# Side-chain swaps in a minibinder against a Negativicoccus succinicivorans head decoration protein

Target, the head decoration protein: MNLVNKNVGSAAWETLLAGNFPVKTRTITLKKPDKEILFGSAIGLATADKKGALVSKAASDGTEKVYGILLHDVAVADADVPAVVAVTGEFVQDHIIFADGTKADDVRLQAEDRNIYLRKLVNVDKGEK

Starting minibinder, 63 residues: SEENRERIIALIERMRFIIPWMERALQQAGEDEEEQRIIIEIYLSNLEKPLEELEEELEEAEQ

Co-folded model of the target and the binder:
Amino acid sequence: MNLVNKNVGSAAWETLLAGNFPVKTRTITLKKPDKEILFGSAIGLATADKKGALVSKAASDGTEKVYGILLHDVAVADADVPAVVAVTGEFVQDHIIFADGTKADDVRLQAEDRNIYLRKLVNVDKGEK
Amino acid sequence: SEENRERIIALIERMRFIIPWMERALQQAGEDEEEQRIIIEIYLSNLEKPLEELEEELEEAEQ
């Protein structure tokens, strides 16, 4: 029964994957989250301490590059927290969240070097309905 | 009401998709018991919020 699966989107939990490339996961440390970080967020690792943060092209500490894709929500906390990220896979780019001003095209080639493939979802309204 | 039913179904769907992602992460952790515990705690905490929201929706429906 498919009555509700598409209507909710389940916050992208159901629709994150765009293909069959194997998904490998790692548990990492996120820097103290002062805002909620959602499932599907692109996470980079700071070079100095290997702690994760939301990817921003404006960063220069290593978190301007995609390390992985967050596989759960993370609540605000007052300390660093563990997190699970996909470090490989094919993902629907429209479901990937970046820091302000950052888009999939800003990181696409770098992410592909790590076997993270950001795919454009083709709108099928063109007649395949 | 229709809106209330739709929100309840959405919360159930959210919870249904959390478990497969936890299973995938547990498979990748293998027999590392500490990592297994961390993963379980992460995904259980992700279930707590939608459960609390479901309880709130049910209480409001009873009023």

Two binder helices formed the starting interface. On helix 1, F17, I18 and W21 gathered around target W13, while Q28 reached a strand at target K24 and T25. Helix 2 ran from target T27, past target P82, to the loop holding target L71, H72 and D73.

All structures and binding outcomes described here were computed, not measured. Each mutant was compared with the parent sequence, meaning the best design up to that point. Residues belong to the binder unless marked as the target's.

## E13A, I18E and Y43D

Combining E13A, I18E and Y43D gave a large predicted loss, with no reliable placement on the target. E13 had only grazed target S10, but I18 and Y43 had both packed against target W13. Putting acids against that aromatic surface was a plausible cause.

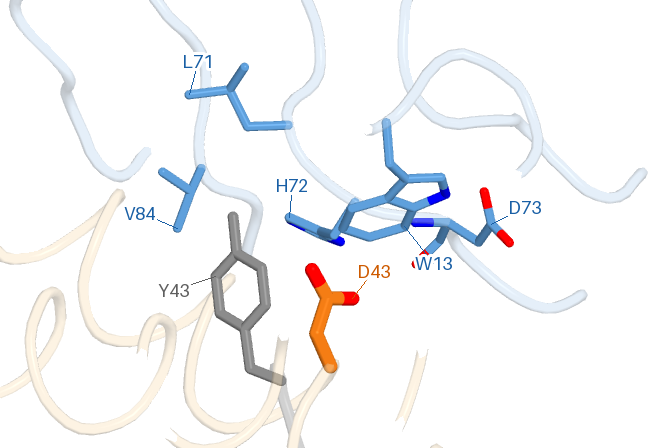
Y43D overlaid on the parent pose near target W13, L71 and H72, with the old side chain gray, the new one orange and target residues blue. Dashes in these pictures mark polar contacts in a single prediction; the description keeps to bonds found in a majority of the models.

## I18V and Q28M

The I18V, Q28M mutant came out far behind in the prediction, and its binding position was uncertain. Valine shortened a side chain touching target W13, and methionine lacks the amide with which Q28 had hydrogen-bonded to the backbone of target T25. Either could have contributed.

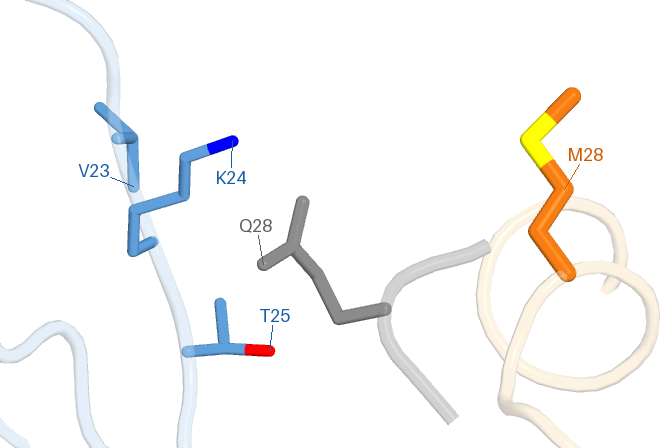
Q28M overlaid on the parent pose beside target V23, K24 and T25.

## R14N, Y43N and N46L

Together, R14N, Y43N and N46L were expected to reduce affinity sharply. R14 had formed a salt bridge with target D73, while Y43 and N46 had hydrogen-bonded to the backbone of target L71 and D73, respectively. No dependable complex emerged, perhaps because all three swaps disturbed the hold on one loop.

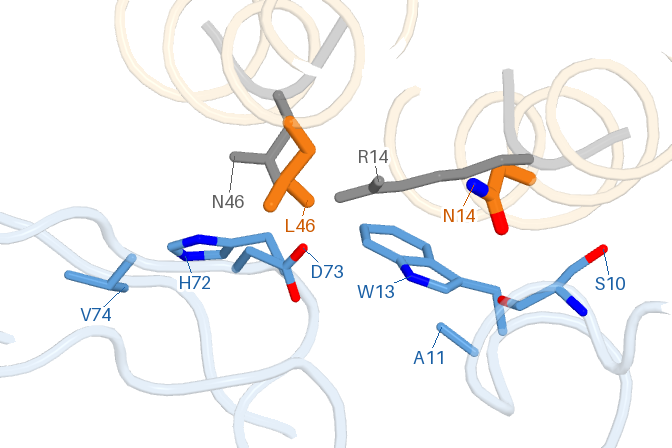
N46L and R14N overlaid on the parent pose near target S10, W13, H72 and D73.

## R14H and Y43T

With R14H and Y43T, the design was expected to be a much weaker binder and could not be placed reliably. Histidine, shorter and mostly neutral, probably could not replace the salt bridge to target D73. Threonine lacks the ring that had lain against target W13 and H72.

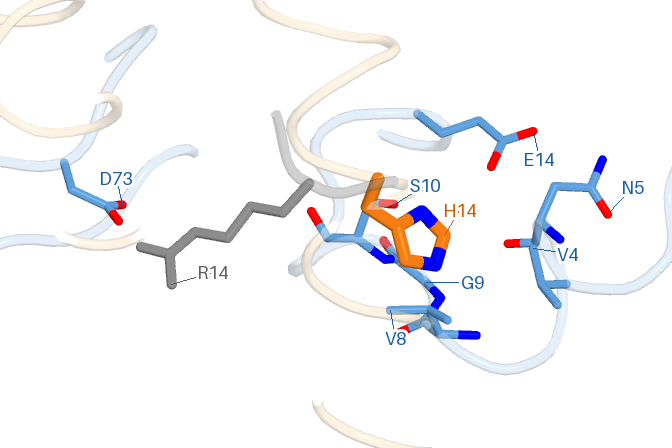
R14H overlaid on the parent pose near target S10, E14 and D73.

## W21L, R24L and K49R

The swaps W21L, R24L and K49R produced a predicted loss. L21 still touched target W13, F39 and L71, but gave up target L16 and L17 and the hydrogen bond to the backbone of target W13. L24 kept target V23 and added target T25, and R49 preserved the salt bridge to target E36. The missing tryptophan ring, with its breadth and NH donor, was thus the likeliest cause.

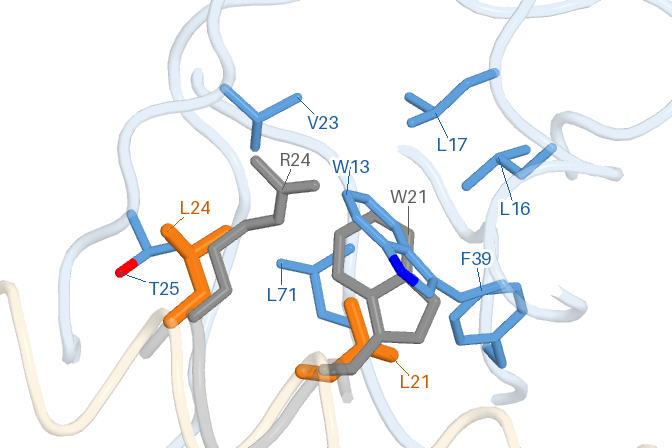
W21L and R24L among target W13, L16, L17, V23, T25, F39 and L71.

## I9L, E13I and E35Y

A mutant carrying I9L, E13I and E35Y fell far behind in the prediction, without a trustworthy bound structure. I9 and E13 had made little or no contact, whereas E35 had hydrogen-bonded to target T27. That cast suspicion on the bulky tyrosine, although it was not tested alone.

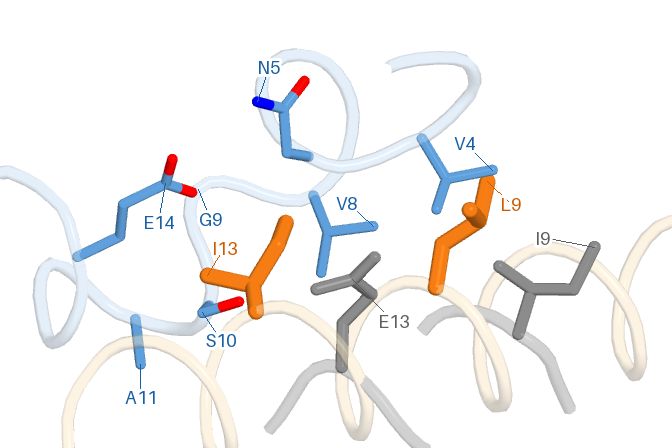
E13I and I9L overlaid on the parent pose near target V8, S10 and E14.

## A10L, Q28R and I42G

Introducing A10L, Q28R and I42G led to a large predicted loss and left the complex unresolved. A10 had no stable contact. Glycine removed the side chain that had covered target H72, P82 and A83, and arginine may have fitted poorly beside the positively charged target K24.

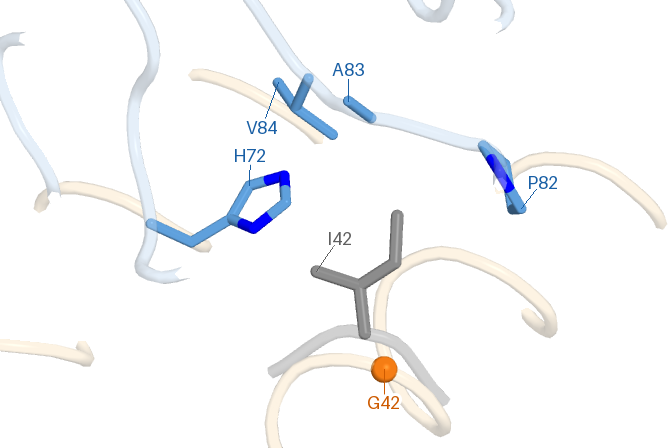
I42G overlaid on the parent pose against target H72, P82, A83 and V84.

## I9L, I18V and I42L

The conservative swaps I9L, I18V and I42L were expected to reduce affinity. The contacts did not explain this: L9 stayed off the interface, V18 still met target W13, and L42 kept the same partners. Because this mutant could be placed despite I18V, Q28M became the stronger suspect in their earlier pairing.

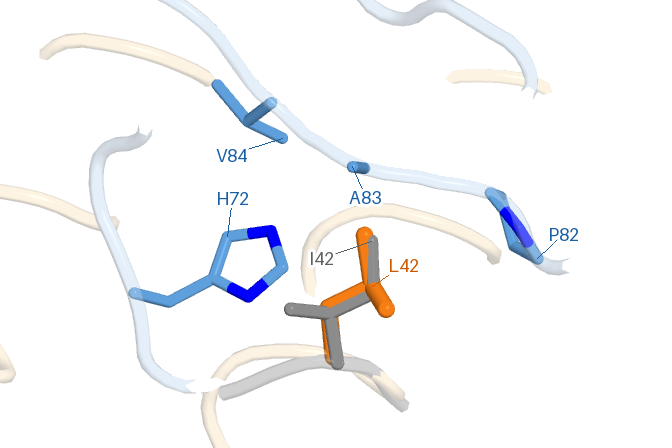
I42L against target H72, P82, A83 and V84.

## I9T and Q28G

Pairing I9T with Q28G gave a large predicted loss. Position 9 again made no lasting contact. G28 only brushed target T25, losing the glutamine's backbone hydrogen bond and packing. The binder also shifted and R24 left target V23, suggesting that Q28 had anchored this part of helix 1.

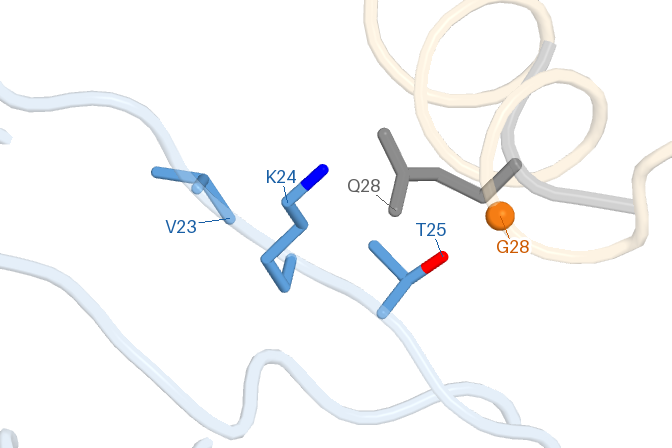
Q28G beside target V23, K24 and T25.

## E13K and E23I

The E13K, E23I mutant came out ahead in the prediction. Direct contacts offered no explanation, since position 13 only grazed target S10 and position 23 had no stable partner, before or after. Removing two negative charges may have helped overall electrostatics. Both swaps were carried forward into the parent sequence.

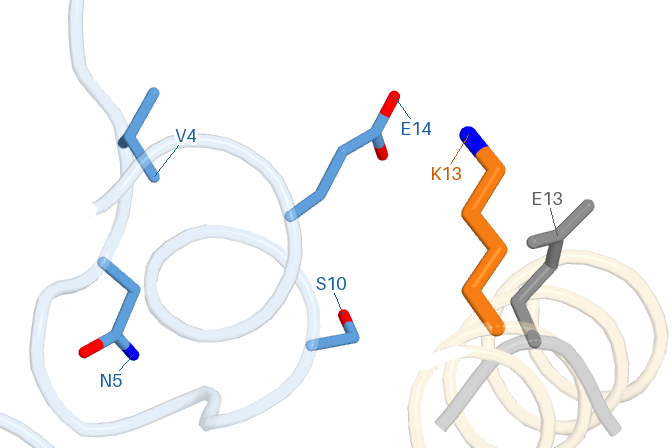
E13K near target V4, N5, S10 and E14.

## A10I and I18Y

Adding A10I and I18Y to the new parent sequence was expected to reduce affinity greatly. I10 lost the alanine's faint contact with target V8 and S10, and Y18 met target H72 instead of target W13. Although F17 and R24 gained contacts, W21 lost target L16 and its backbone hydrogen bond. The larger ring may have crowded the cluster around target W13.

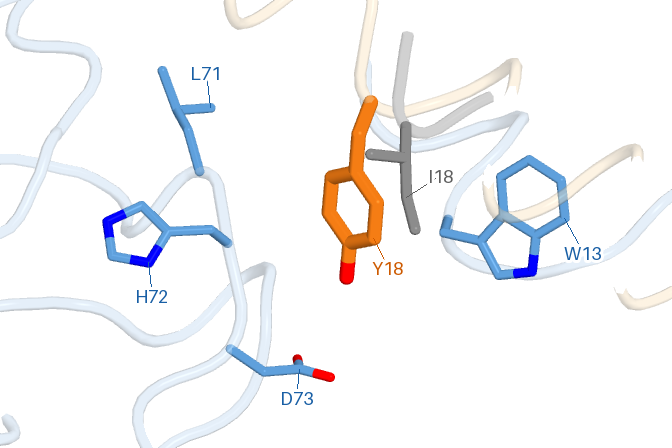
I18Y among target W13, L71, H72 and D73.

## Y43W and N46L

Y43W with N46L finished far behind in the prediction. Both new side chains touched target H72, but the hydrogen bonds to the backbone of target L71 and D73 disappeared. Positions 18 and 43 also lost contact with target W13, and W21 lost its hydrogen bond there. Extra hydrophobic surface apparently could not replace well-placed polar groups.

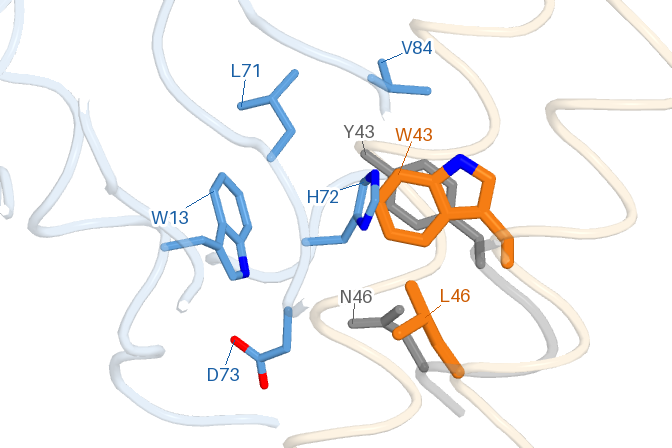
Y43W and N46L near target W13, L71, H72 and D73.

## Q28W and Y43L

The Q28W, Y43L mutant was expected to be a far weaker binder, and no credible binding position was found. In this parent sequence, Q28 had bonded to the backbone of target V23 and T25, and Y43 to that of target L71. Removing both the amide and the hydroxyl probably loosened both helices from the target.

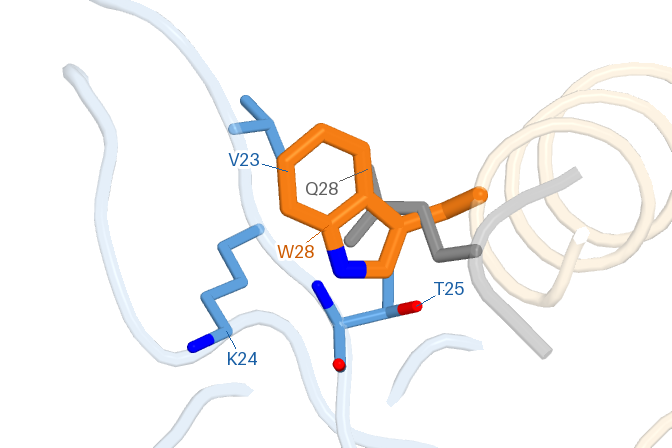
Q28W beside target V23, K24 and T25.

## R14Y, Q28Y and N46A

R14Y, Q28Y and N46A brought a large predicted loss. R14 had rested on target S10 in this parent sequence, whereas Y14 hydrogen-bonded to target D73. Y28 kept the backbone bond to target V23 but not to target T25, and A46 lost the one to target D73. The binder shifted, separating I18 and W21 from target W13, which seemingly outweighed new packing elsewhere.

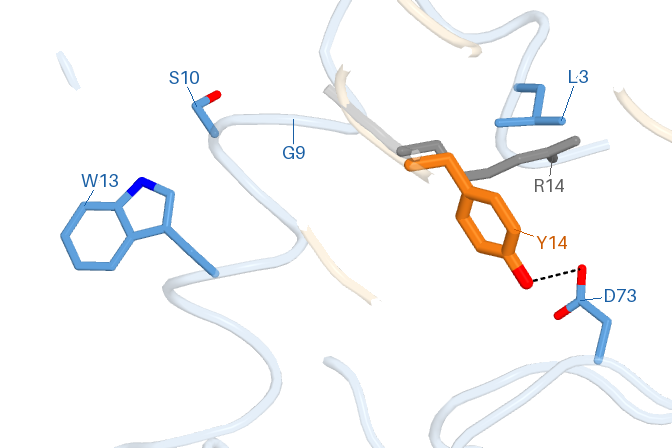
R14Y near target S10, W13 and D73.

## R14Q, R24L and A25V

The combination of R14Q, R24L and A25V was expected to enhance affinity. Q14 stayed against target S10, and L24 only skimmed target V23 and T25. V25 packed against target V84, which alanine had scarcely reached. This closer nonpolar fit may have explained the gain, even though I42 lost target A83 and Y43 lost its packing against target L71. All three swaps entered the parent sequence, their individual effects unresolved.

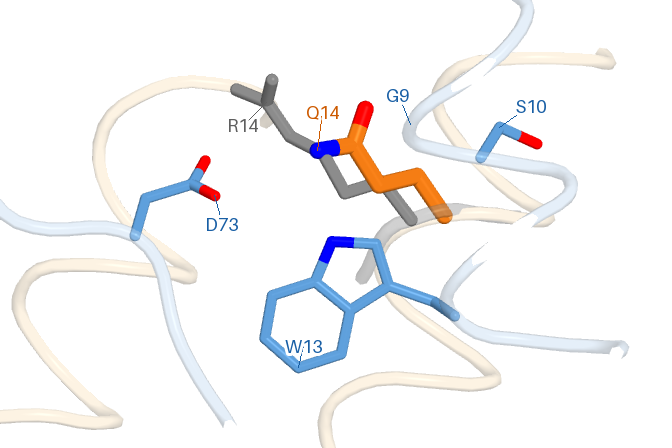
R14Q near target G9, S10, W13 and D73.

## V25I and I42N

V25I and I42N left the mutant far behind in the prediction. I25 retained target V84 and added target L71, while N42 kept target H72 but lost target P82. A polar amide probably suited the proline surface poorly, though crowding by I25 could not be excluded.

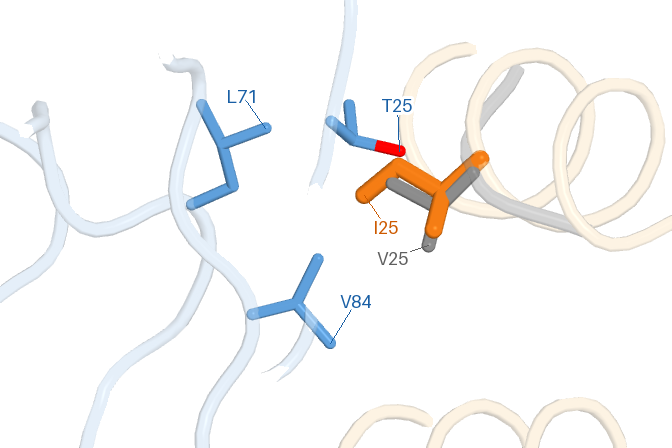
V25I beside target T25, L71 and V84.

## I18A, V25A and N46Q

For I18A, V25A and N46Q, the result was a large predicted loss. Q46 preserved the backbone bond to target D73, but the alanines hardly reached target W13 and V84. Target W13 also lost its hydrogen bond from W21 and its packing with Y43. Despite added contacts from L24 and I42, the hydrophobic center appeared underfilled.

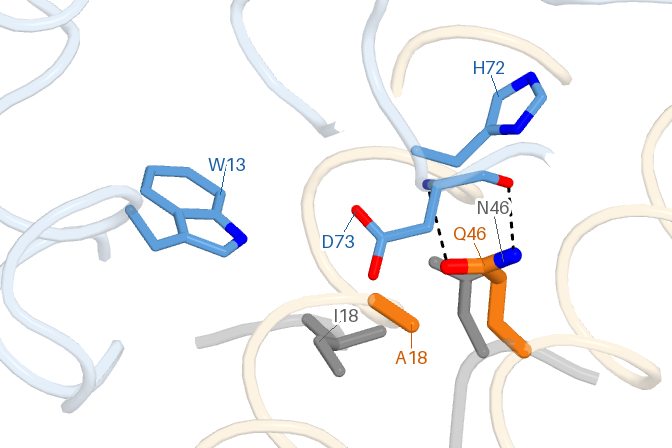
N46Q and I18A near target W13, H72 and D73.

## I38T and S45K

The I38T, S45K mutant came out about level in the prediction, and neither swap was kept. Threonine, branched like isoleucine, maintained the contact with target P82. Position 45 had no lasting partner as either serine or lysine.

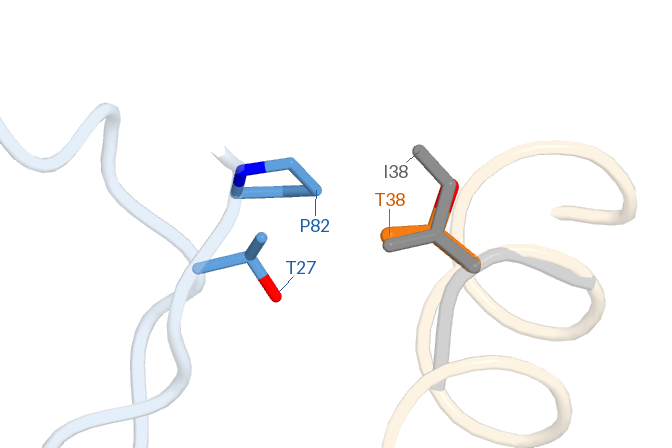
I38T beside target T27 and P82.

## V25D, E35M and N46D

V25D, E35M and N46D were expected to make a much weaker binder, and the mutant had no reliable placement. D25 put a charge where valine had met the nonpolar target V84. Methionine lacks the carboxylate that had bonded to target T27, and aspartate cannot donate a hydrogen bond as N46 may have done to the backbone of target D73.

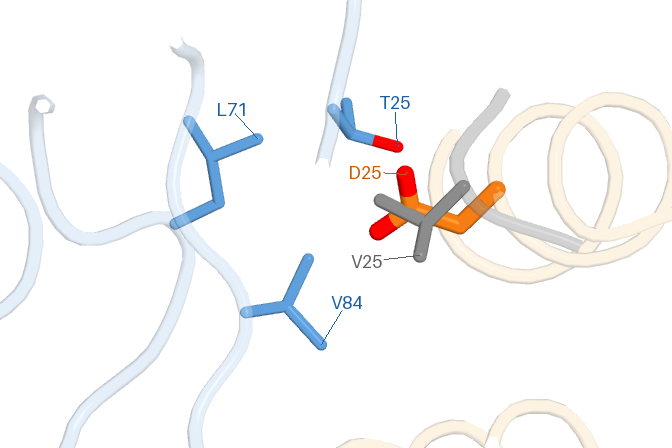
V25D overlaid on the parent pose near target T25, L71 and V84.

## The resulting design and what the target favors

The best design carried E13K, R14Q, E23I, R24L and A25V. It came out far ahead of the start in the prediction, with a confidently modelled interface.

Final sequence: SEENRERIIALIKQMRFIIPWMILVLQQAGEDEEEQRIIIEIYLSNLEKPLEELEEELEEAEQ

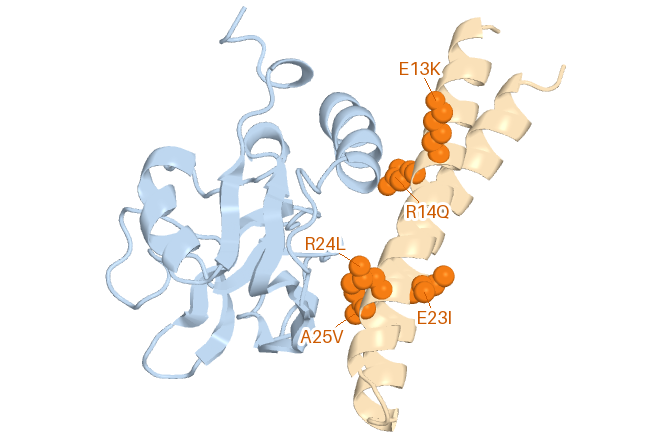
The final complex, with the target pale blue, the binder pale orange and side chains that differ from the start as orange spheres.

The predictions favor a closely fitted hydrophobic center around target W13, built from F17, I18, W21 and Y43. Tryptophan at 21 and tyrosine at 43 each combine a broad ring with a hydrogen bond to the target backbone. Beside them, branched nonpolar side chains are preferred: valine at 25 against target V84, and isoleucine at 42 against target H72 and P82.

Around this center, the favored designs keep polar anchors: Q28 to the backbone of target V23 and T25, N46 to the backbone of target D73, E35 to target T27, and a positive charge at 49 facing target E36. Arginine is not required at 14 or 24, and positions 38 and 45 tolerated threonine and lysine.

The predictions argue against charged or small polar residues in the center, shrinking or enlarging I18, and trading backbone hydrogen bonds for hydrophobic bulk. Every mutant that replaced Q28 or Y43 fell far behind. Because swaps always came in groups, these preferences for individual positions remain inferences.